The target is quinol monooxygenase YgiN, from Streptomycetaceae.

Target sequence: MSVVVTAVVHPKQGKLEEALAAYGRYIDAVHAEPGCELYALHTDGSSIVVIEKWASRADLDAHAKGEVLAALGPELDALRERPADVTVLEPRPAGGGRGAL

Starting antibody, heavy chain (H:) and light chain (L:), each numbered sequentially from its first residue: VH: EVQLQESGPSLVKPSQTLSLTCSVTGDFDEFSFRSWIRKFPGNKLEYMGYIYSKNVTNYHPSLKSRISITRDTSKNQYYLQLNSVTTEDTATYYCASTNTYVWGAGTTVTVSS VL: DIVLTQSPATLSVTPGDSVSLSCRASQSIFRFFHWYQQKSHESPRLLIKYGKKLDSGIPSRFSGSGSGTDFTLSINSVETEDFGMYFCQQILSKPTTFGGGTKLEIK

Folding the sequences together gives this model.
């Protein structure tokens, strides 16, 4: 029912922090979208990894077509080498709370 | 909880540079958007710009030629410089944290000879 | 720039009245819209995010509605601490802009 997503963004040389800033300006809006349970930014110093959890695939699909990405997407396109590498994952929780997103 | 406090001169002469300091206390978030906003006589608000992590800045286009926002993370401070001021820059200046929606108390700056 | 037009400029009411404040955008801003309150000698305070999401600690007598170009802030049964200025803000496009404000004052 819920889905987990990883999105790996590859900023152009010297554009990592501008790309993070673009995400930062819209992050509250993403968190306000129906079914958004997690939308968290990470970096290894060169790429951005967004880890997401959505209550349903339908909520994820609505996010993908939504107004926030329509505003954020063009800003990121100007800052990245290519489209993000997006992987949609089925949760397989194990153990207690530490084994689930 | 984050608190912000503006400091600087209350009177600046035309053609001079207005310099203000925002001091940040309380829970610190190094990935916050540190912004300046001003309110003119007559209650018009203008978003002047921000500084973000690694000194990424964004400025209002009408101010871009004369504004600078900088920071000193070791002091938990960030700064506004506005060059070549005129009487039209008379306003109450607020520092604000965009991601927490917290505003400082504001400081009124009059530009007058 | 996206222009926000607030109306009325001044609204005079008696405590206990219910009121609505309007903000109209010059083009659709979807839900990228906030309401702020500013009382005399205080800094602005966020009331409502994204058109209708009540901020933490804001009394439930405040509510927001609308989308696209027409937004309304409603106060059910105005209390004496509610008098002051109210500003709207659009956050869709740079530069972010504010409305001219509505003054809520005691009749």
């Amino acid at each position: 029912m819920s889905v987990v997503v990883t999105a790996v963004v590859h900023p152009k040389q010297g554009k990592l922090e501008e790309a993070l800033a673009a995400y930062g300006r819209y992050i509250d809006a993403v968190h306000a979208e129906p079914g958004c349970e997690l939308y968290a930014l990470h970096t290894d110093g060169s790429s951005i990894v967004v880890i997401e959890k959505w209550a349903s695939r339908a909520d994820l699909d609505a996010h993908a077509k939504g107004e926030v990405l329509a505003a954020l997407g063009p800003e990121l396109d100007a800052l990245r080498e290519r489209p993000a590498d997006v992987t949609v994952l089925e949760p397989r929780p194990a153990g207690g709370g530490r084994g689930a997103l | 909880e984050v608190q912000l406090q503006e400091s600087g001169p209350s009177l600046v002469k035309p053609s001079q540079t207005l310099s203000l300091t925002c001091s940040v206390t309380g829970d610190f978030d190094e990935f916050s958007f540190r912004s300046w906003i001003r309110k003119f006589p007559g209650n018009k608000l203008e978003y002047m710009g921000y500084i973000y992590s690694k000194n990424v800045t964004n400025y209002h286009p009408s101010l871009k030629s004369r504004i600078s926002i900088t920071r000193d993370t070791s002091k938990n401070q960030y700064y506004l410089q506005l060059n070549s001021v005129t009487t039209e820059d008379t306003a109450t200046y607020y520092c604000a944290s965009t991601n927490t929606y917290v505003w400082g108390a504001g400081t009124t700056v009059t530009v007058s000879s | 720039d996206i222009v926000l037009t607030q109306s009325p400029a001044t609204l005079s009411v008696t405590p206990g009245d219910s009121v609505s404040l309007s903000c109209r955008a010059s083009q659709s801003i979807f839900r990228f819209f906030h309401w702020y309150q500013q009382k005399s000698h205080e800094s602005p305070r966020l009331l409502i995010k994204y058109g209708k999401k009540l901020d933490s600690g804001i009394p439930s007598r405040f509510s927001g509605s609308g989308s696209g170009t027409d937004f309304t802030l409603s106060i059910n049964s105005v209390e004496t601490e509610d008098f002051g200025m109210y500003f709207c803000q659009q956050i869709l496009s740079k530069p972010t802009t504010f409305g001219g404000g509505t003054k809520l004052e005691i009749k």

Every structure and every outcome below is computed; none of it has been measured at the bench.

## Trial 1: H:V56F with L:K94A

What is modeled here is H:V56F together with L:K94A, and the pair appears to enhance binding to the target. H:V56, in CDR-H2, lies against target E17 and E18; F56 keeps both and adds A21. L:K94, in CDR-L3, sits near target R25, positive beside positive, and A94 makes no steady contact. The backbone of L:L92 also gains an H-bond to target Y26. A larger nonpolar surface and the loss of a like-charge clash could each help, but the two swaps are not separated. Both are carried forward.

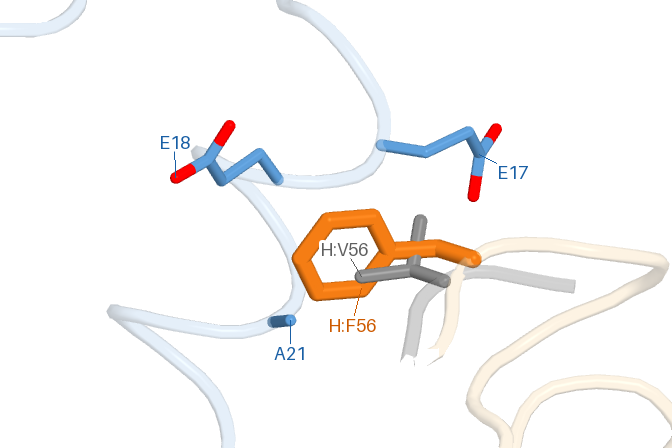
H:V56F beside target E17, E18 and A21, with the old side chain in gray, the new one in orange and the target's residues in blue. In every panel, a dashed line is a polar contact in that particular model; the text goes by what most predictions agree on, which may be fewer bonds.

## Trial 2: H:F56M

In the H:F56M variant, the binder's predicted hold on the target is weaker. The incumbent's F56 covers target E17, E18 and A21, while M56 keeps only E18. Nearby, H:K54 picks up contact with E17, but H:Y50 loses its contact with R25. Methionine is nonpolar too, but it lacks the flat aromatic ring, which probably accounts for the lost coverage. F56 stays.

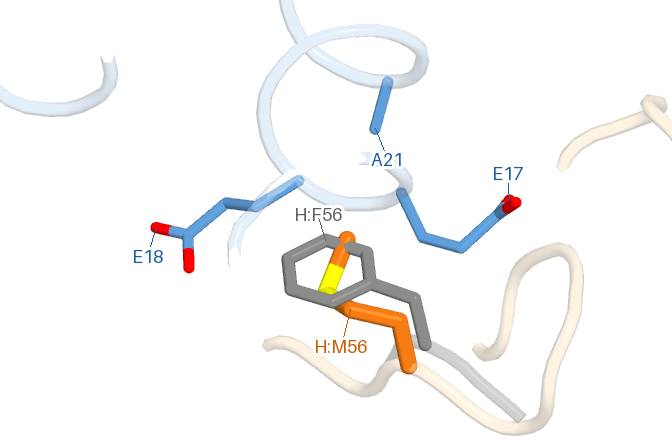
H:F56M, with target E17, E18 and A21.

## Trial 3: H:N99F, L:F30M and L:S93G

H:N99F, L:F30M and L:S93G together leave the binder's predicted hold on the target tighter than the incumbent's. The contacts only partly explain it. In CDR-H3, N99 grazes target G24 and D28, and F99 grazes R25 instead. In CDR-L1, M30 rests on E67 just as F30 did. In CDR-L3, position 93 has no steady contact before or after. Next to it, L:L92 gives up its backbone H-bond to Y26 and settles against A71. None of the three can be credited alone, and all three are carried forward.

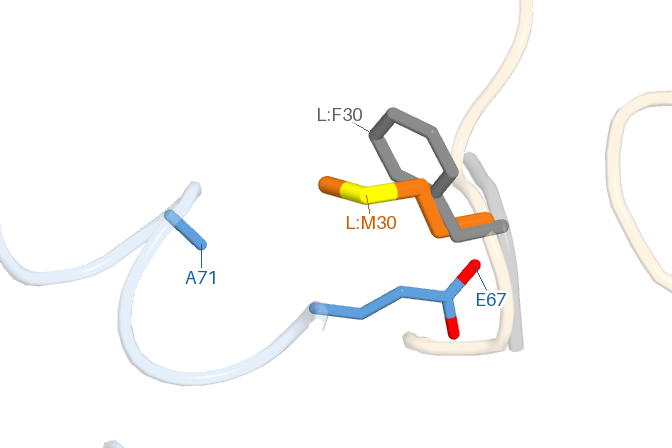
L:F30M, with target E67 and A71.

## Trial 4: H:F28S, H:F33I and H:F99Y

For the binder carrying H:F28S, H:F33I and H:F99Y, the association with the target is predicted to be on par with the incumbent's. In CDR-H1, position 28 has no steady contact either way. F33 lies against target A21, G24 and R25; I33 keeps G24 and R25 but loses A21. In CDR-H3, Y99 makes fuller contact with R25 than F99 did. A gain at 99 may be offsetting a loss at 33, though the trial cannot show that. The incumbent is unchanged.

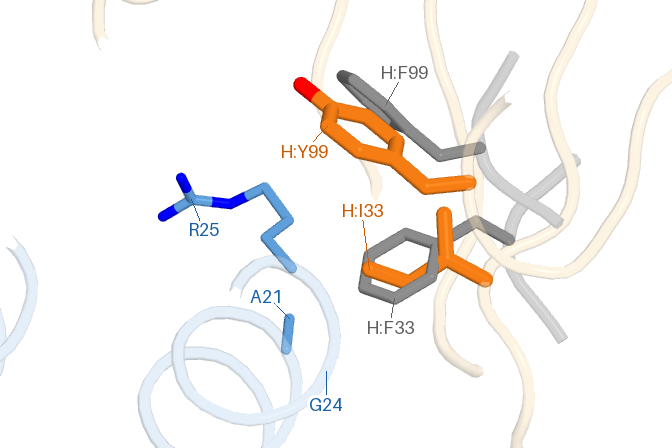
H:F33I and H:F99Y, with target A21, G24 and R25.

## Trial 5: H:F33I, L:M30F and L:R31S

H:F33I, L:M30F and L:R31S vs. the incumbent, on predicted binding: advantage to the incumbent. Yet the contacts look well kept. I33 still reaches target A21, G24 and R25, and F30 still rests on E67. In CDR-L1, R31 has a salt bridge with E67, which S31 replaces with H-bonds from its side chain and its backbone. H:Y50 gains contact with A21, L:Y50 an H-bond to D28, and L:K53 an H-bond to the backbone of A32. Nothing in this list explains the loss, and the three swaps remain entangled. None is kept.

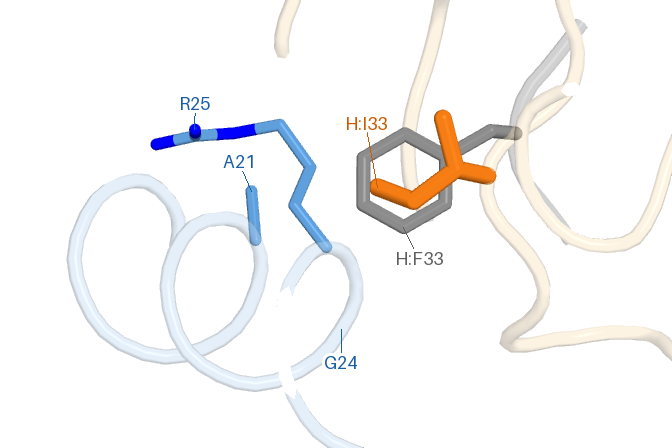
H:F33I, with target A21, G24 and R25.

## Trial 6: L:R31S

With L:R31S in place, predicted binding rises. The salt bridge from R31 to target E67 becomes an H-bond from S31 to the same residue. L:Y50, in CDR-L2, gains an H-bond to D28, while L:K49 loses its salt bridge with D28. Two charged pairings are gone, so the gain cannot come from added charge attraction. One possible reading is that a small polar side chain satisfies E67 with less crowding. S31 is carried forward, and its success alone suggests that the trouble in the previous trial lay with its companions.

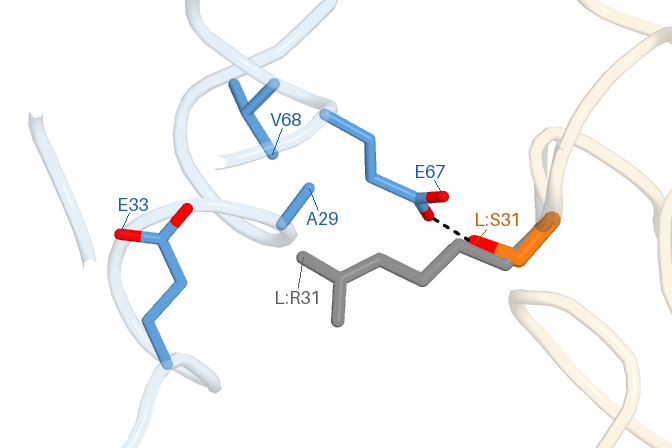
L:R31S, with target A29, E33, E67 and V68.

## Trial 7: H:F33L, H:S53L and H:F56L

What is modeled in this case is H:F33L, H:S53L and H:F56L, and the trio appears to impair binding to the target severely. L33 keeps target R25 but loses A21 and G24. In CDR-H2, S53 has an H-bond to E17, whereas L53 merely rests against that acid. L56 keeps E17 and E18 but loses A21. L:L92 also drops A71, while L:Y50 gains an H-bond to the backbone of A29. The likely cost is two aromatic rings and a polar partner for E17, in shares that cannot be told apart. The incumbent stands.

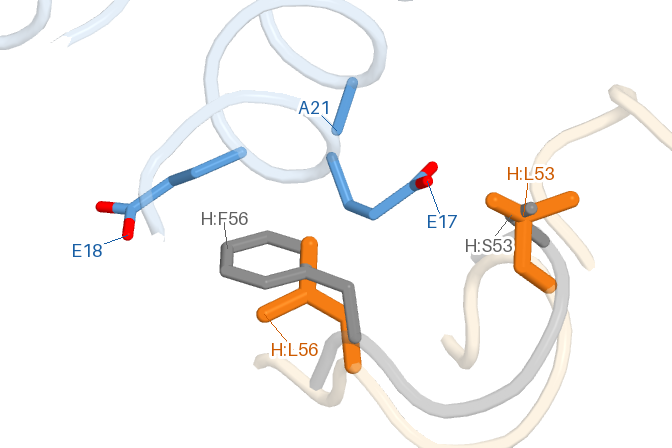
H:F56L and H:S53L, with target E17, E18 and A21.

## Trial 8: H:Y101H, L:Y50N and L:L92S

In the H:Y101H, L:Y50N and L:L92S variant, the binder's predicted hold on the target is much weaker. In CDR-H3, H101 keeps the H-bond to target D28 but loses the contact Y101 makes along that residue. L:Y50 both H-bonds to D28 and covers D28 and A29; N50 touches only A29. L:S92 loses L92's contact with A71. L:F32 does gain A29. All three replacements are smaller or more polar, and the loss of surface probably matters, but no single swap can be blamed. The incumbent stays.

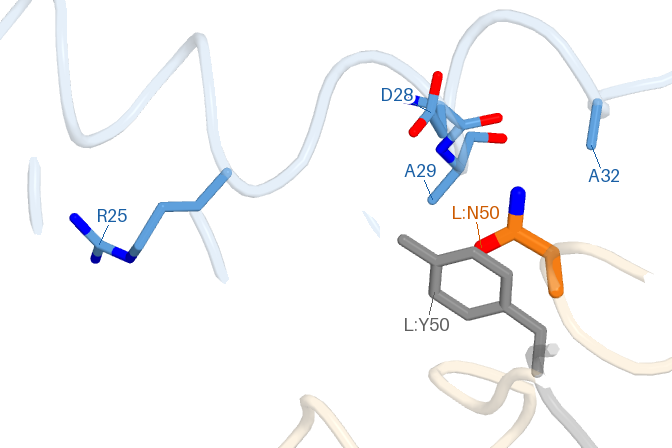
L:Y50N, with target R25, D28, A29 and A32.

## Trial 9: H:Y52H and L:Y50L

H:Y52H with L:Y50L leaves the binder's predicted hold on the target much looser than the incumbent's. In the incumbent, H:Y52 of CDR-H2 covers target L20 and A21, and L:Y50 reaches D28 and A29, with an H-bond to D28. The variant has no trustworthy predicted placement, so its new contacts cannot be read. Leucine cannot make a side-chain H-bond to D28, which may be part of the loss. Both tyrosines stay.

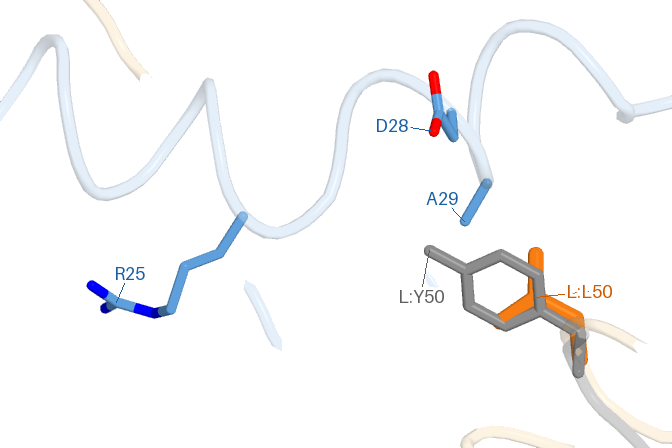
L:Y50L, with target R25, D28 and A29.

## Trial 10: H:F33I

For the binder carrying H:F33I, the association with the target is predicted to be disfavored relative to the incumbent. This time the swap stands alone. F33 lies against target A21, G24 and R25, and I33 keeps A21 and R25 but loses G24. Isoleucine is nonpolar but has no ring, so it probably covers this patch less completely. F33 stays.

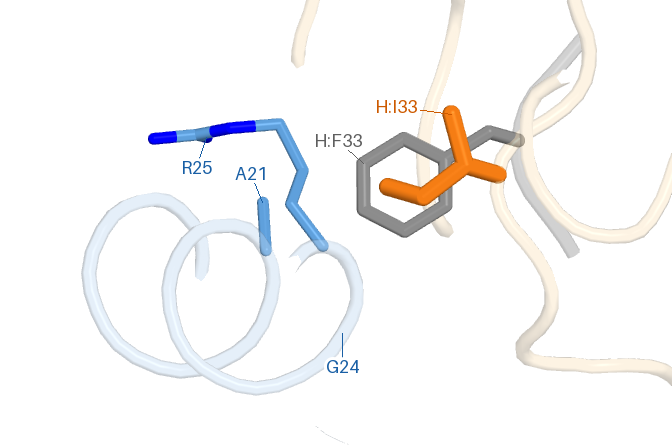
H:F33I, with target A21, G24 and R25.

## Trial 11: H:F33Y and L:I91V

H:F33Y with L:I91V vs. the incumbent, on predicted binding: a large advantage to the incumbent. On paper Y33 looks generous, keeping target A21, G24 and R25 and adding H-bonds to the backbone of A21 and R25. In CDR-L3, I91 only grazes Y26, and V91 loses even that. Elsewhere, L:Y50 loses its H-bond to D28 and L:L92 its contact with A71, while L:K49 regains a salt bridge with D28. The added hydroxyl may disturb the fit, but the contacts do not settle it. Neither swap is kept.

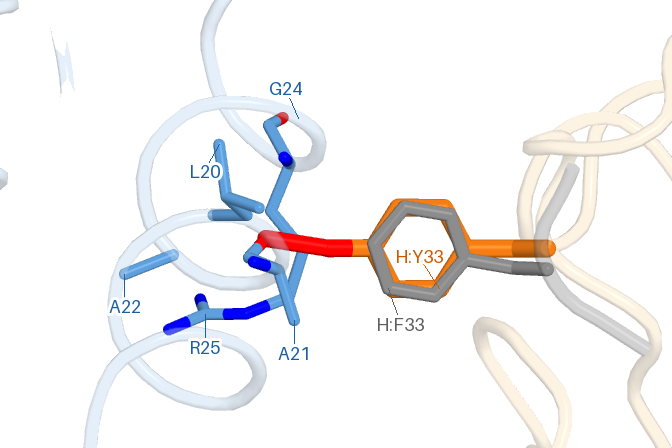
H:F33Y, with target L20, A21, A22, G24 and R25.

## Trial 12: H:F56Y, L:F32E and L:K53E

With H:F56Y, L:F32E and L:K53E in place, predicted binding falls sharply. The incumbent's H:F56 covers target E17, E18 and A21; L:F32, in CDR-L1, covers Y26, E67, V68 and A71; L:K53, in CDR-L2, only grazes A32. No dependable placement is predicted for the variant. Replacing F32 with an acid puts negative charge where target E67 already sits, a plausible source of repulsion, though the other swaps may share the blame. The incumbent stands.

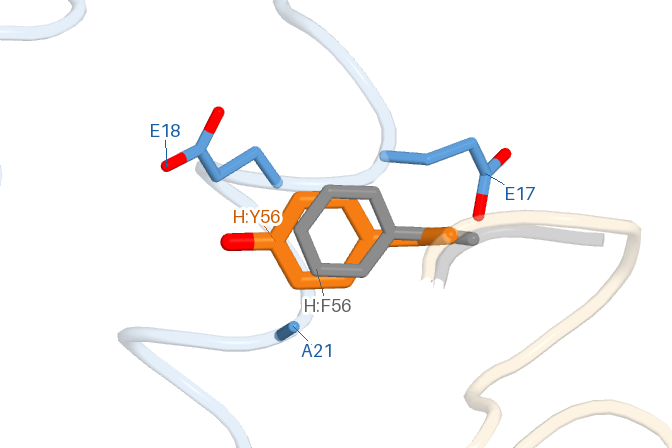
H:F56Y, with the variant laid onto the earlier design's pose near target E17, E18 and A21.

## Trial 13: H:F33M, H:Y52D and L:F32P

What is modeled here is H:F33M, H:Y52D and L:F32P, and the set appears to impair binding to the target severely. The predicted pose moves to another part of the target. M33 now sits against P83, with a backbone-to-backbone H-bond to E81. D52 has a salt bridge with R82 but lies beside E81, like charge to like. P32 has no steady contact. Two aromatics that covered the helices are gone from the heavy chain and one from the light, which may be why the original site is abandoned. The incumbent remains.

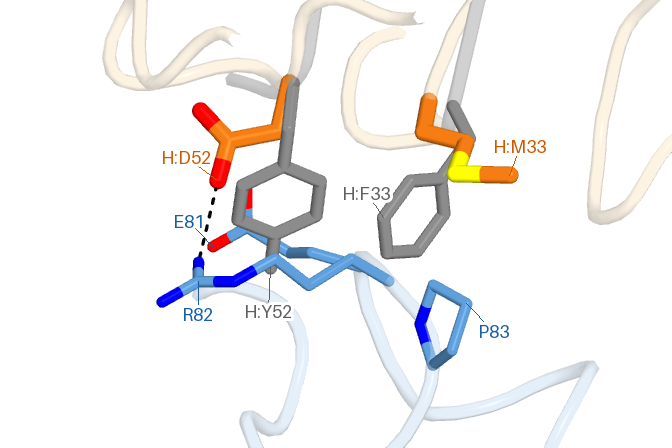
H:F33M and H:Y52D, with the old binder laid onto the new pose near target E81, R82 and P83.

## Trial 14: L:S31T

In the L:S31T variant, the binder's predicted hold on the target is weaker. T31 keeps the H-bond to target E67 that S31 makes, so the listed contacts do not explain the drop. Threonine carries one more methyl group than serine, and that extra bulk may be unwelcome here. S31 stays.

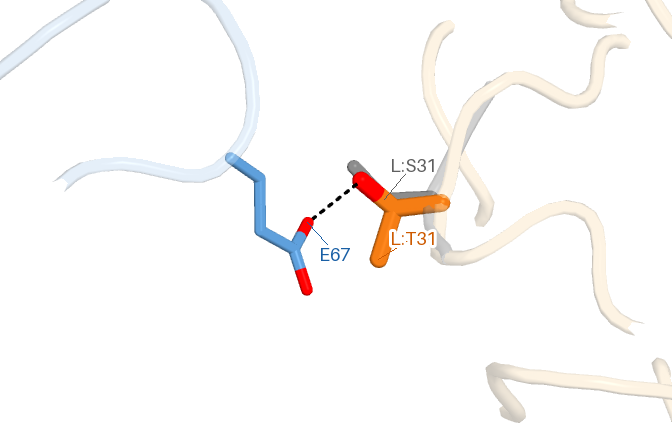
L:S31T, with target E67.

## Trial 15: H:Y52D, L:M30P and L:F32Y

H:Y52D, L:M30P and L:F32Y together leave the binder's predicted hold on the target much looser than the incumbent's. H:Y52 covers target L20 and A21, L:M30 rests on E67, and L:F32 spans Y26, E67, V68 and A71. The variant's placement is too uncertain to read contact by contact. A charged D52 is a poor match for nonpolar L20 and A21, which may contribute, but the swaps are not separated. All three original residues stay.

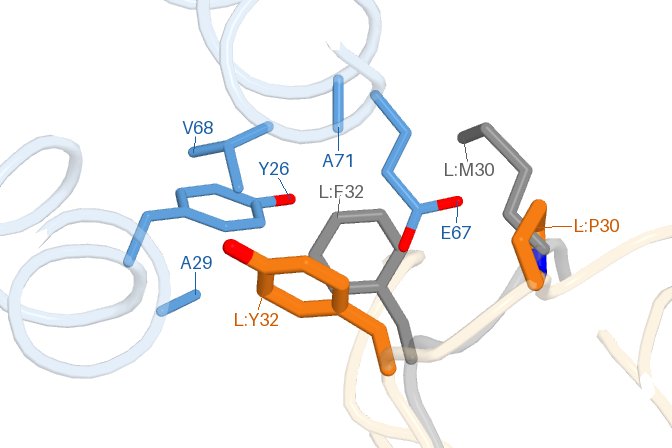
L:F32Y and L:M30P, with the variant laid onto the earlier design's pose near target Y26, A29, E67, V68 and A71.

## Trial 16: L:F32L

For the binder carrying L:F32L, the association with the target is predicted to be disfavored relative to the incumbent. L32 only grazes target Y26, E67 and A71, and loses V68. H:Y50 gains contact with R25 and L:K49 a salt bridge with D28, but these do not make up the difference. The smaller, ringless side chain probably fills this spot poorly. F32 stays.

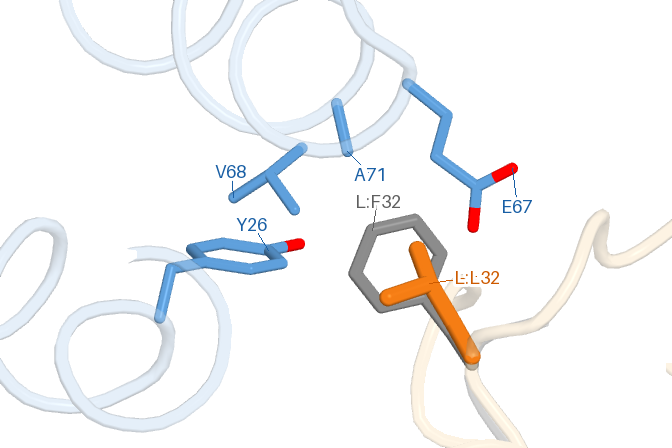
L:F32L, with target Y26, E67, V68 and A71.

## What this target wants from a binder

The best design is the incumbent from Trial 6, carrying H:V56F, H:N99F, L:F30M, L:R31S, L:S93G and L:K94A. Its predicted binding is far better than the starting antibody's.

Final design: VH: EVQLQESGPSLVKPSQTLSLTCSVTGDFDEFSFRSWIRKFPGNKLEYMGYIYSKNFTNYHPSLKSRISITRDTSKNQYYLQLNSVTTEDTATYYCASTFTYVWGAGTTVTVSS VL: DIVLTQSPATLSVTPGDSVSLSCRASQSIMSFFHWYQQKSHESPRLLIKYGKKLDSGIPSRFSGSGSGTDFTLSINSVETEDFGMYFCQQILGAPTTFGGGTKLEIK

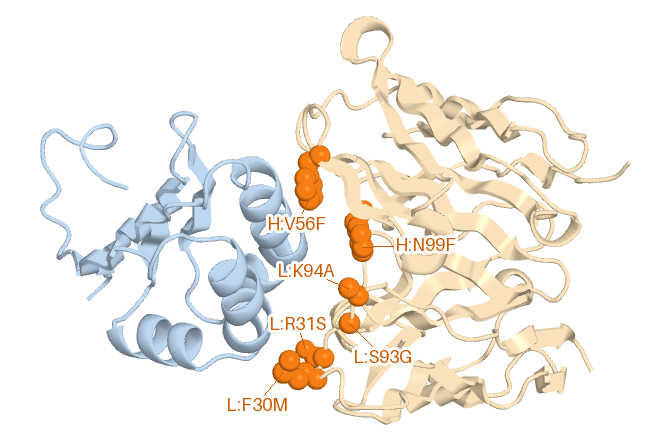
The whole final complex, with the target in pale blue, the binder in pale orange and the side chains that differ from the start as orange spheres.

The predictions favor aromatic side chains against the target's helices. H:F33 covers A21, G24 and R25; isoleucine alone does worse there, though it came out level in one group. H:F56 spans E17, E18 and A21, and methionine alone falls short. L:F32 reaches Y26, E67, V68 and A71, and leucine alone is too slight. Tyrosine is no safe stand-in for these phenylalanines: every group containing such a swap fares far worse, though none tests it alone.

H:Y52 over L20 and A21, and H:Y101 and L:Y50 around D28, also look worth keeping, on evidence from grouped swaps only. Near the acids, small polar groups suit: L:S31 at E67 is favored over both arginine and threonine, and H:S53 offers E17 an H-bond.

What to avoid, as far as these predictions go, is trimming the aromatics, putting acids in their place, or setting a positive charge beside R25. The last two rest on grouped swaps, so they are leanings rather than rules.